Scientist: The target is an M48 family peptidase from Pseudomonadaceae: MGVRRFNIHEQISKADEEYLSRLAAEVSGCHFRAPNLIAVRWGIPSASEADEPKLQPGQLTKAQLEDLELAVTLFVKQNYQEARAALEPFVEMNHEEASKLYIKVLQKLRVPDWDKIARRINRVSTDTLFVPAGSTEVIDGQKIFLIHQGLSKSLGHDAPRCVIKYVIHHEMLHEHLGTCAENPHPPLFRRLDRSFPERARSVQWLQKYSFSTIDGGRP

The starting minibinder is: MSVEARQNREANPLLMGLIREINALLDSPDAPENDQQIEDRYERAMARMRRVFAPLRRAAGLPPQ

Modelled complex:
């Protein structure tokens, strides 16, 4: 796990590039019975065409991400009193995973009535912060499918092949059906999406790592 | 798109994954020495974030984080 793994994974490897191309060909052949003519690349999908990306529902701002990273650091270093204070804003905004960590901090500190506080927190419905796993973008008149590099082995969590194929399948469905922004997932789209053989496993993995799905950002 | 906006989009899923892993370790009754595993996962996640962001910062002429 140590130093060698951190040094090896600075950028998308050629193996990851070739792997993505092979998986795209498999999806196109198996599910669309046609060769894929649209380039598929690792990258950072965008939900916006603006020069500066718009904040997605449930995404933390840069300042909030820094605050949450600090809170996690404080917890890891066992500074539980400071971690408690740092996590409180995220509990107030119903951040699911930060709230779970907050409850554990209360337990570590032996806060009176921590179980009553936990029950109150757990009753609140929360939306987790999620980002797109894939997108279709037009760059200089050329359409491309971007697959989030967080799924890769080189720069990400090394997603199972079925997950990467599911994300590619989703983008190809948009292209095949010509869906529009006002109704991106009509009933036909949803029916074809549900026919993907390992959909349940793929959706579960994506949601585990905070990628949005057609079912939203939670299971 | 600004470097900060790109870092924000990339950092969200990585940080969420880390917190989920920590919570899973803390929920496990069979792992009484969770502190070392938590620290290892934390360091791994932070290293991955630095690797993801370094090329973007270098292309923008910013110093490494």
């Amino acid at each position: 796990m140590g130093v060698r793994r951190f040094n090896i994974h600075e950028q998308i490897s050629k193996a990851d590039e070739e792997y993505l191309s092979r998986l795209a060909a498999e999806v196109s052949g198996c599910h669309f019975r046609a060769p894929n003519l649209i380039a598929v690349r690792w990258g950072i999908p965008s939900a916006s065409e603006a020069d500066e990306p718009k904040l997605q529902p449930g995404q933390l701002t840069k300042a909030q991400l820094e605050d949450l990273e600090l809170a996690v650091t404080l917890f890891v270093k066992q500074n539980y009193q400071e971690a408690r204070a740092a996590l409180e804003p995220f509990v107030e905004m119903n951040h699911e995973e930060a709230s779970k960590l907050y409850i554990k901090v209360l337990q570590k500190l032996r806060v009176p009535d921590w179980d009553k506080i936990a029950r109150r927190i757990n009753r609140v419905s929360t939306d987790t912060l999620f980002v797109p796993a894939g997108s279709t973008e037009v760059i200089d008149g050329q359409k491309i499918f971007l697959i989030h590099q967080g799924l890769s082995k080189s720069l990400g969590h090394d997603a199972p092949r079925c997950v990467i194929k599911y994300v590619i399948h989703h983008e190809m469905l948009h292209e095949h059906l010509g869906t529009c922004a006002e109704n991106p997932h009509p009933p036909l789209f949803r029916r074809l999406d549900r026919s993907f053989p390992e959909r349940a496993r793929s959706v579960q993995w994506l949601q585990k790592y905070s990628f949005s799905t057609i079912d939203g950002g939670r299971p | 798109m600004s470097v900060e906006a790109r870092q924000n989009r990339e950092a969200n899923p990585l940080l969420m994954g880390l917190i989920r892993e920590i919570n899973a370790l803390l929920d496990s009754p069979d792992a009484p020495e969770n502190d070392q595993q938590i620290e290892d996962r934390y360091e791994r996640a932070m290293a991955r974030m630095r690797r993801v962001f370094a090329p973007l910062r270098r292309a923008a002429g910013l110093p490494p984080q």

Colleague: All structures and binding changes here are computed, not measured.

Scientist: Briefly, what is the predicted binding consequence of L26E?

Colleague: Little change. It puts a negative charge in place of a hydrophobic side chain in the binder's loop, but neither version has a reliable pose, so there are no contacts to compare. The starting design remains the incumbent.

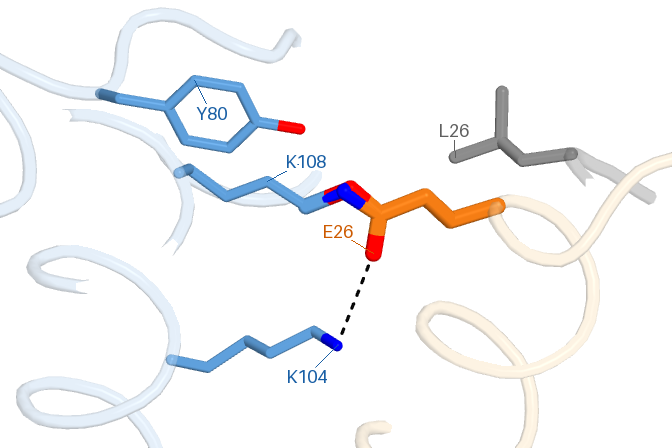
L26E near target Tyr80, Lys104 and Lys108, with the old side chain gray, the new one orange and target residues blue. The close-ups each come from a single predicted structure, whose polar contacts are dashed; a bond that most other predictions lack is treated as absent in the text.

Scientist: What would you expect from N8W/I19M/E21I?

Colleague: Expect weaker binding, so we drop this candidate. All three mutations lie in the binder's first helix, and with the docking still uncertain, I can't say which is responsible.

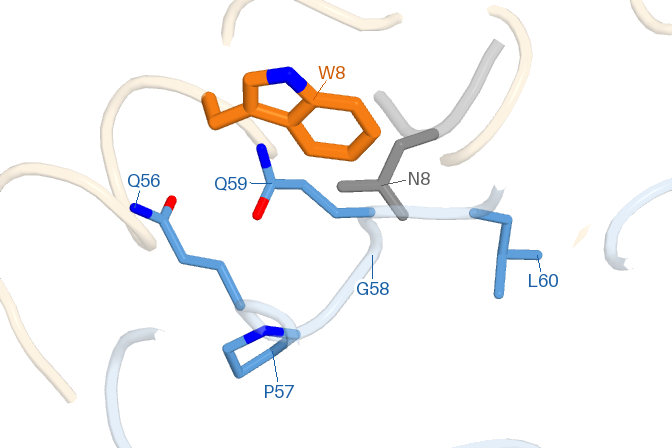
N8W beside the target stretch from Gln56 to Leu60.

Scientist: Before I order R9E/N34R/E39F, does it hurt binding?

Colleague: No, it's predicted to help greatly, and becomes the incumbent. A credible pose emerges. Glu9, in the first helix, grazes target Gln59. In the second helix, Arg34 makes no lasting contact and Phe39 brushes target Val76. An aromatic ring plausibly suits that nonpolar spot better than glutamate, but these light contacts can't apportion the credit.

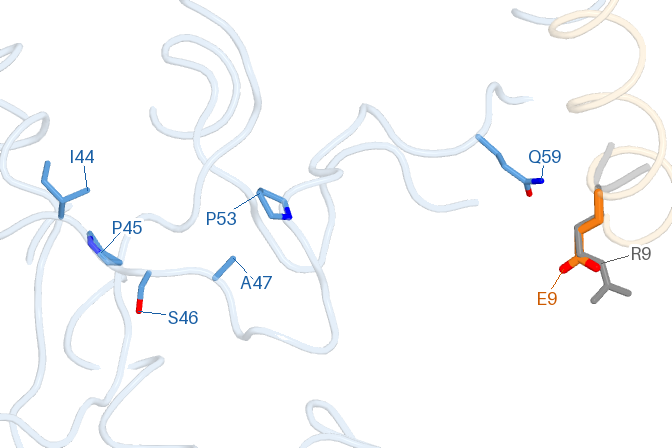
R9E near target Gln59, Pro53 and Ile44 to Ala47.

Scientist: Is binding impaired by E33R?

Colleague: Not at all; it's predicted to be enhanced, and we keep the mutation. Neither side chain at this second-helix position touches the target consistently, so contacts don't explain the gain.

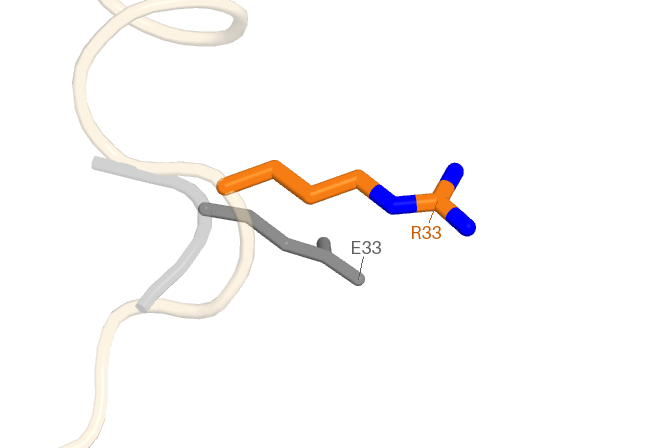
E33R, with no target residue close enough to draw.

Scientist: After D35A, does the binder attach better?

Colleague: Yes, far better in the model, making this the incumbent. In the second helix, Asp35 only skims target Gln78, and Ala35 only skims target Val76, but the pose moves. Binder Glu4 gains a salt bridge to target Lys62, Asn8 packs against that lysine, and Asn23 hydrogen-bonds to the target's Leu101 backbone. Meanwhile, binder Asn12 leaves target Leu60, and Leu26 leaves target Phe75 and Lys104. Alanine favors helices and carries no charge, which may permit the new fit.

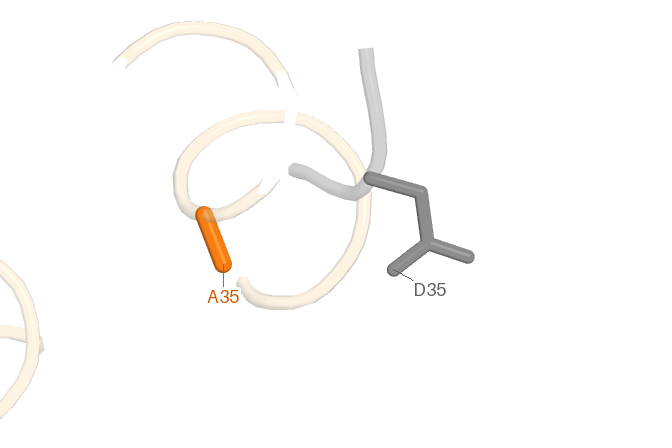
D35A, with no target residue within drawing range.

Scientist: What does R20Y do to binding?

Colleague: Essentially nothing, by prediction, so the incumbent stays. Arg20, in the first helix, packs against target Glu97 and forms a salt bridge with it, whereas tyrosine hardly reaches it. The pose shifts, and binder Met16 loses target Pro57. That salt bridge appears dispensable.

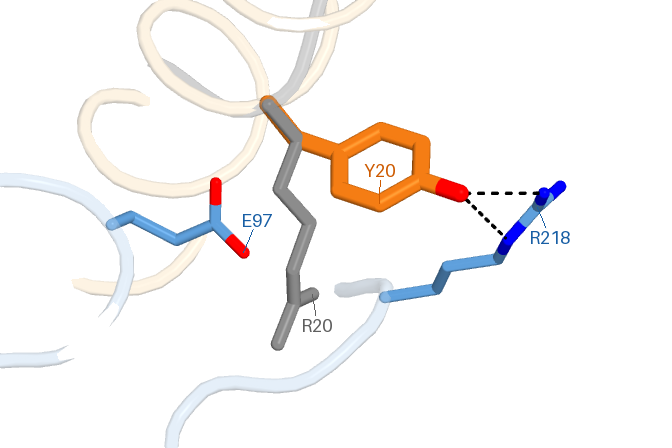
R20Y near target Glu97 and Arg218.

Scientist: What would you expect with L25K/L26V/D27R?

Colleague: Expect much weaker binding; we discard it. In the binder's loop, position 25 loses its backbone hydrogen bond to target Lys104, and position 27 its salt bridge to target Lys108. Val26, replacing a leucine with no stable contact, merely grazes Lys104, as does Arg27. The binder shifts, losing Met16's packing on target Pro57 and the hydrogen bonds from Asn8 and Asn23 to the target's Leu60 and Leu101 backbones. Its Glu43 also nears the target's like-charged Glu69. Adding positive charge beside two lysines is a likely culprit, though no mutation is isolated.

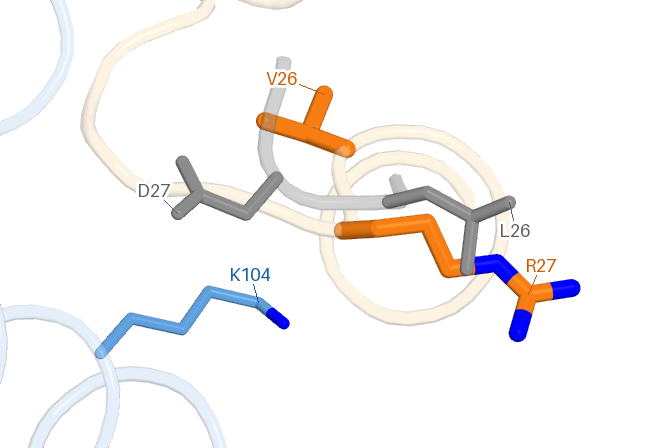
L26V and D27R near target Lys104.

Scientist: Before F39T goes on the order sheet, does it hurt binding?

Colleague: Yes, predicted binding suffers badly, so Phe39 stays. Its ring rests on target Thr73 and Val76, while threonine scarcely reaches Val76. Binder Glu4 keeps only packing with target Lys62, Asn8 loses its hydrogen bond to target Leu60, and Leu15 loses target Leu65. New packing of binder Asn8 on Leu65 and Leu26 on target Phe75 doesn't compensate. A large nonpolar side chain here seems to steady the whole interface.

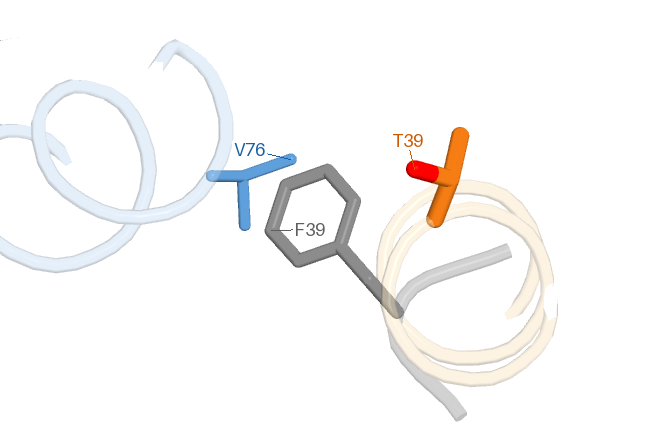
F39T beside target Val76.

Scientist: Is binding impaired by L15K?

Colleague: Yes, severely in the prediction, and we keep leucine. From the first helix, Leu15 nestles against target Leu65, Leu68 and Glu69. Lysine retains Leu65 and makes a salt bridge with Glu69, but loses Leu68 as the pose shifts. The ion pair apparently can't repay the cost of putting a charge into a hydrophobic patch.

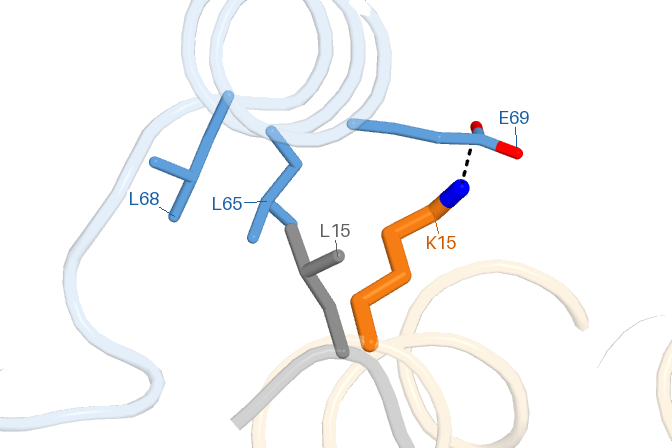
L15K facing target Leu65, Leu68 and Glu69.

Scientist: Does the binder attach better after I22L?

Colleague: No, about as before in the model, so the incumbent stands. This first-helix position trades packing on target Phe75 for packing on target Val76. Both side chains are hydrophobic and equal in size, and either seems to serve.

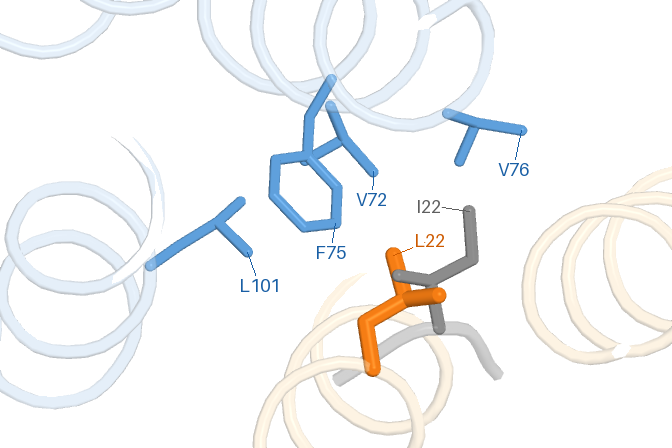
I22L among target Val72, Phe75, Val76 and Leu101.

Scientist: Sum up the binding consequence of E4Q/L15F/L18N.

Colleague: A steep predicted decline, so we leave it behind. In the incumbent's first helix, Glu4 pairs with target Lys62, Leu15 fills its hydrophobic patch, and Leu18 covers target Val72. The candidate has no dependable pose. Lost charge, extra bulk and a polar residue facing valine could each contribute.

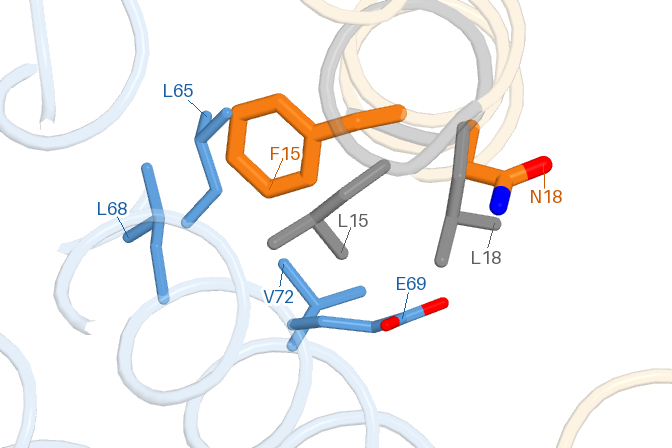
L15F and L18N with target Leu65, Leu68, Glu69 and Val72.

Scientist: What would you expect from Q36L?

Colleague: Expect roughly unchanged binding; we retain glutamine. Both residues lean on target Val76 from the second helix. Binder Asn12 picks up target Leu60, while Met16 loses target Pro57. Glutamine's carbon chain may already supply enough packing.

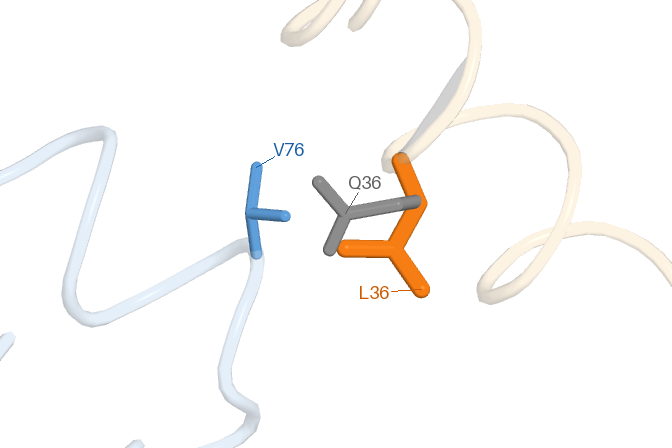
Q36L next to target Val76.

Scientist: If I order N12Y, does binding suffer?

Colleague: No, it's predicted to be essentially neutral, and the incumbent holds. Asn12, in the first helix, lies against target Gly58 and Leu65. Tyrosine contacts target Leu60, Leu65 and Thr128 and hydrogen-bonds to target His95. However, the pose shifts and binder Met16 comes off target Pro57, perhaps offsetting those gains.

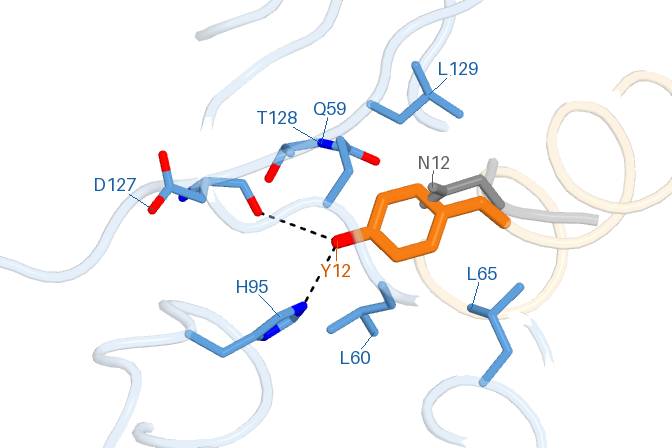
N12Y near target Leu60, Leu65, His95 and Thr128.

Scientist: Is binding impaired by L26D?

Colleague: No, predicted binding is preserved, without a gain to carry forward. Neither leucine nor aspartate at this loop position engages the target steadily, which probably explains the tolerance.

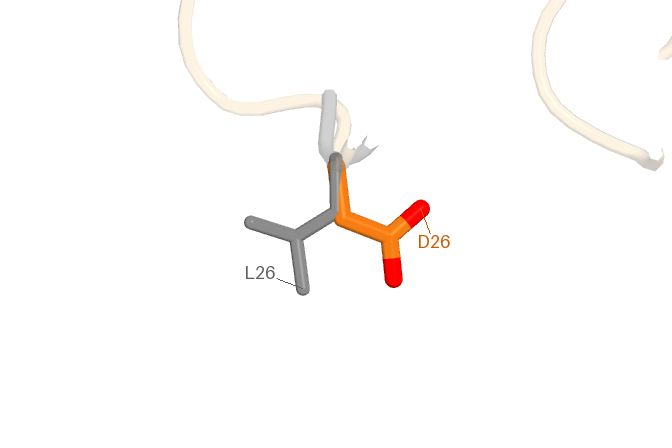
L26D, with no target residue near enough to show.

Scientist: Does E4T/L15H/A35R make the binder attach better?

Colleague: No, far less well by prediction, and no trustworthy pose remains. Threonine can't reproduce Glu4's salt bridge to target Lys62, histidine is more polar than Leu15, and arginine adds bulk and charge where Ala35 just brushes target Val76. Their effects can't be separated, though every candidate replacing Leu15 fares much worse. The incumbent stays.

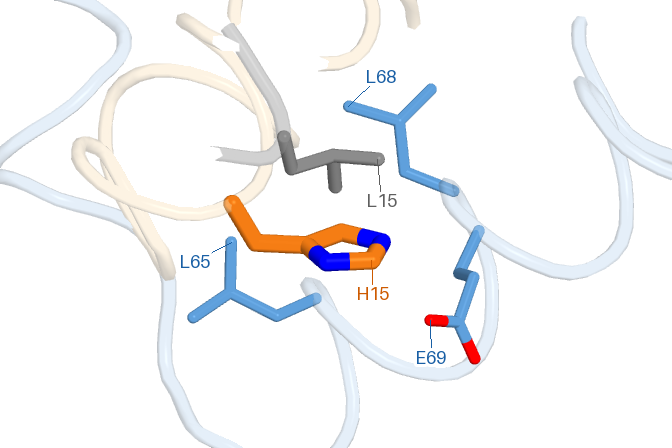
L15H overlaid on the incumbent's pose beside target Leu65, Leu68 and Glu69.

Scientist: Which design is best overall?

Colleague: The one carrying R9E/E33R/N34R/D35A/E39F, with a confidently modelled interface and far better predicted binding than the start: MSVEARQNEEANPLLMGLIREINALLDSPDAPRRAQQIFDRYERAMARMRRVFAPLRRAAGLPPQ

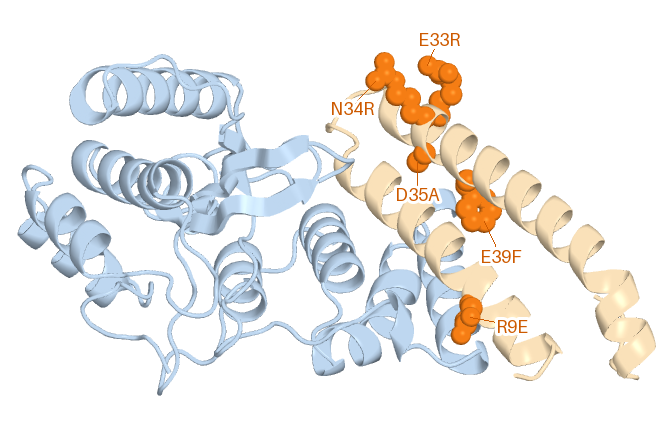
The final complex, with the target pale blue, the binder pale orange and the mutated side chains as orange spheres.

Scientist: What does this target want from a binder?

Colleague: The predictions favor hydrophobic cover of the target helix running from Leu65 to Val76. The clearest evidence supports leucine at binder position 15, a large nonpolar residue such as phenylalanine at 39, and alanine over aspartate at 35. Binder Leu18, Ile19 and Ile22 extend that cover, and Arg33 is favored for unclear reasons.

Around this core, the model pairs binder Glu4 and Asp27 with target Lys62 and Lys108, and binder Asn8 and Asn23 with the target's backbone, though none is mutated alone. Binder positions 12, 20, 22, 26 and 36 tolerate the single replacements tried. The predictions argue against a charge at 15, a small polar residue at 39 and, more tentatively, positive charge in the loop facing the target's lysines.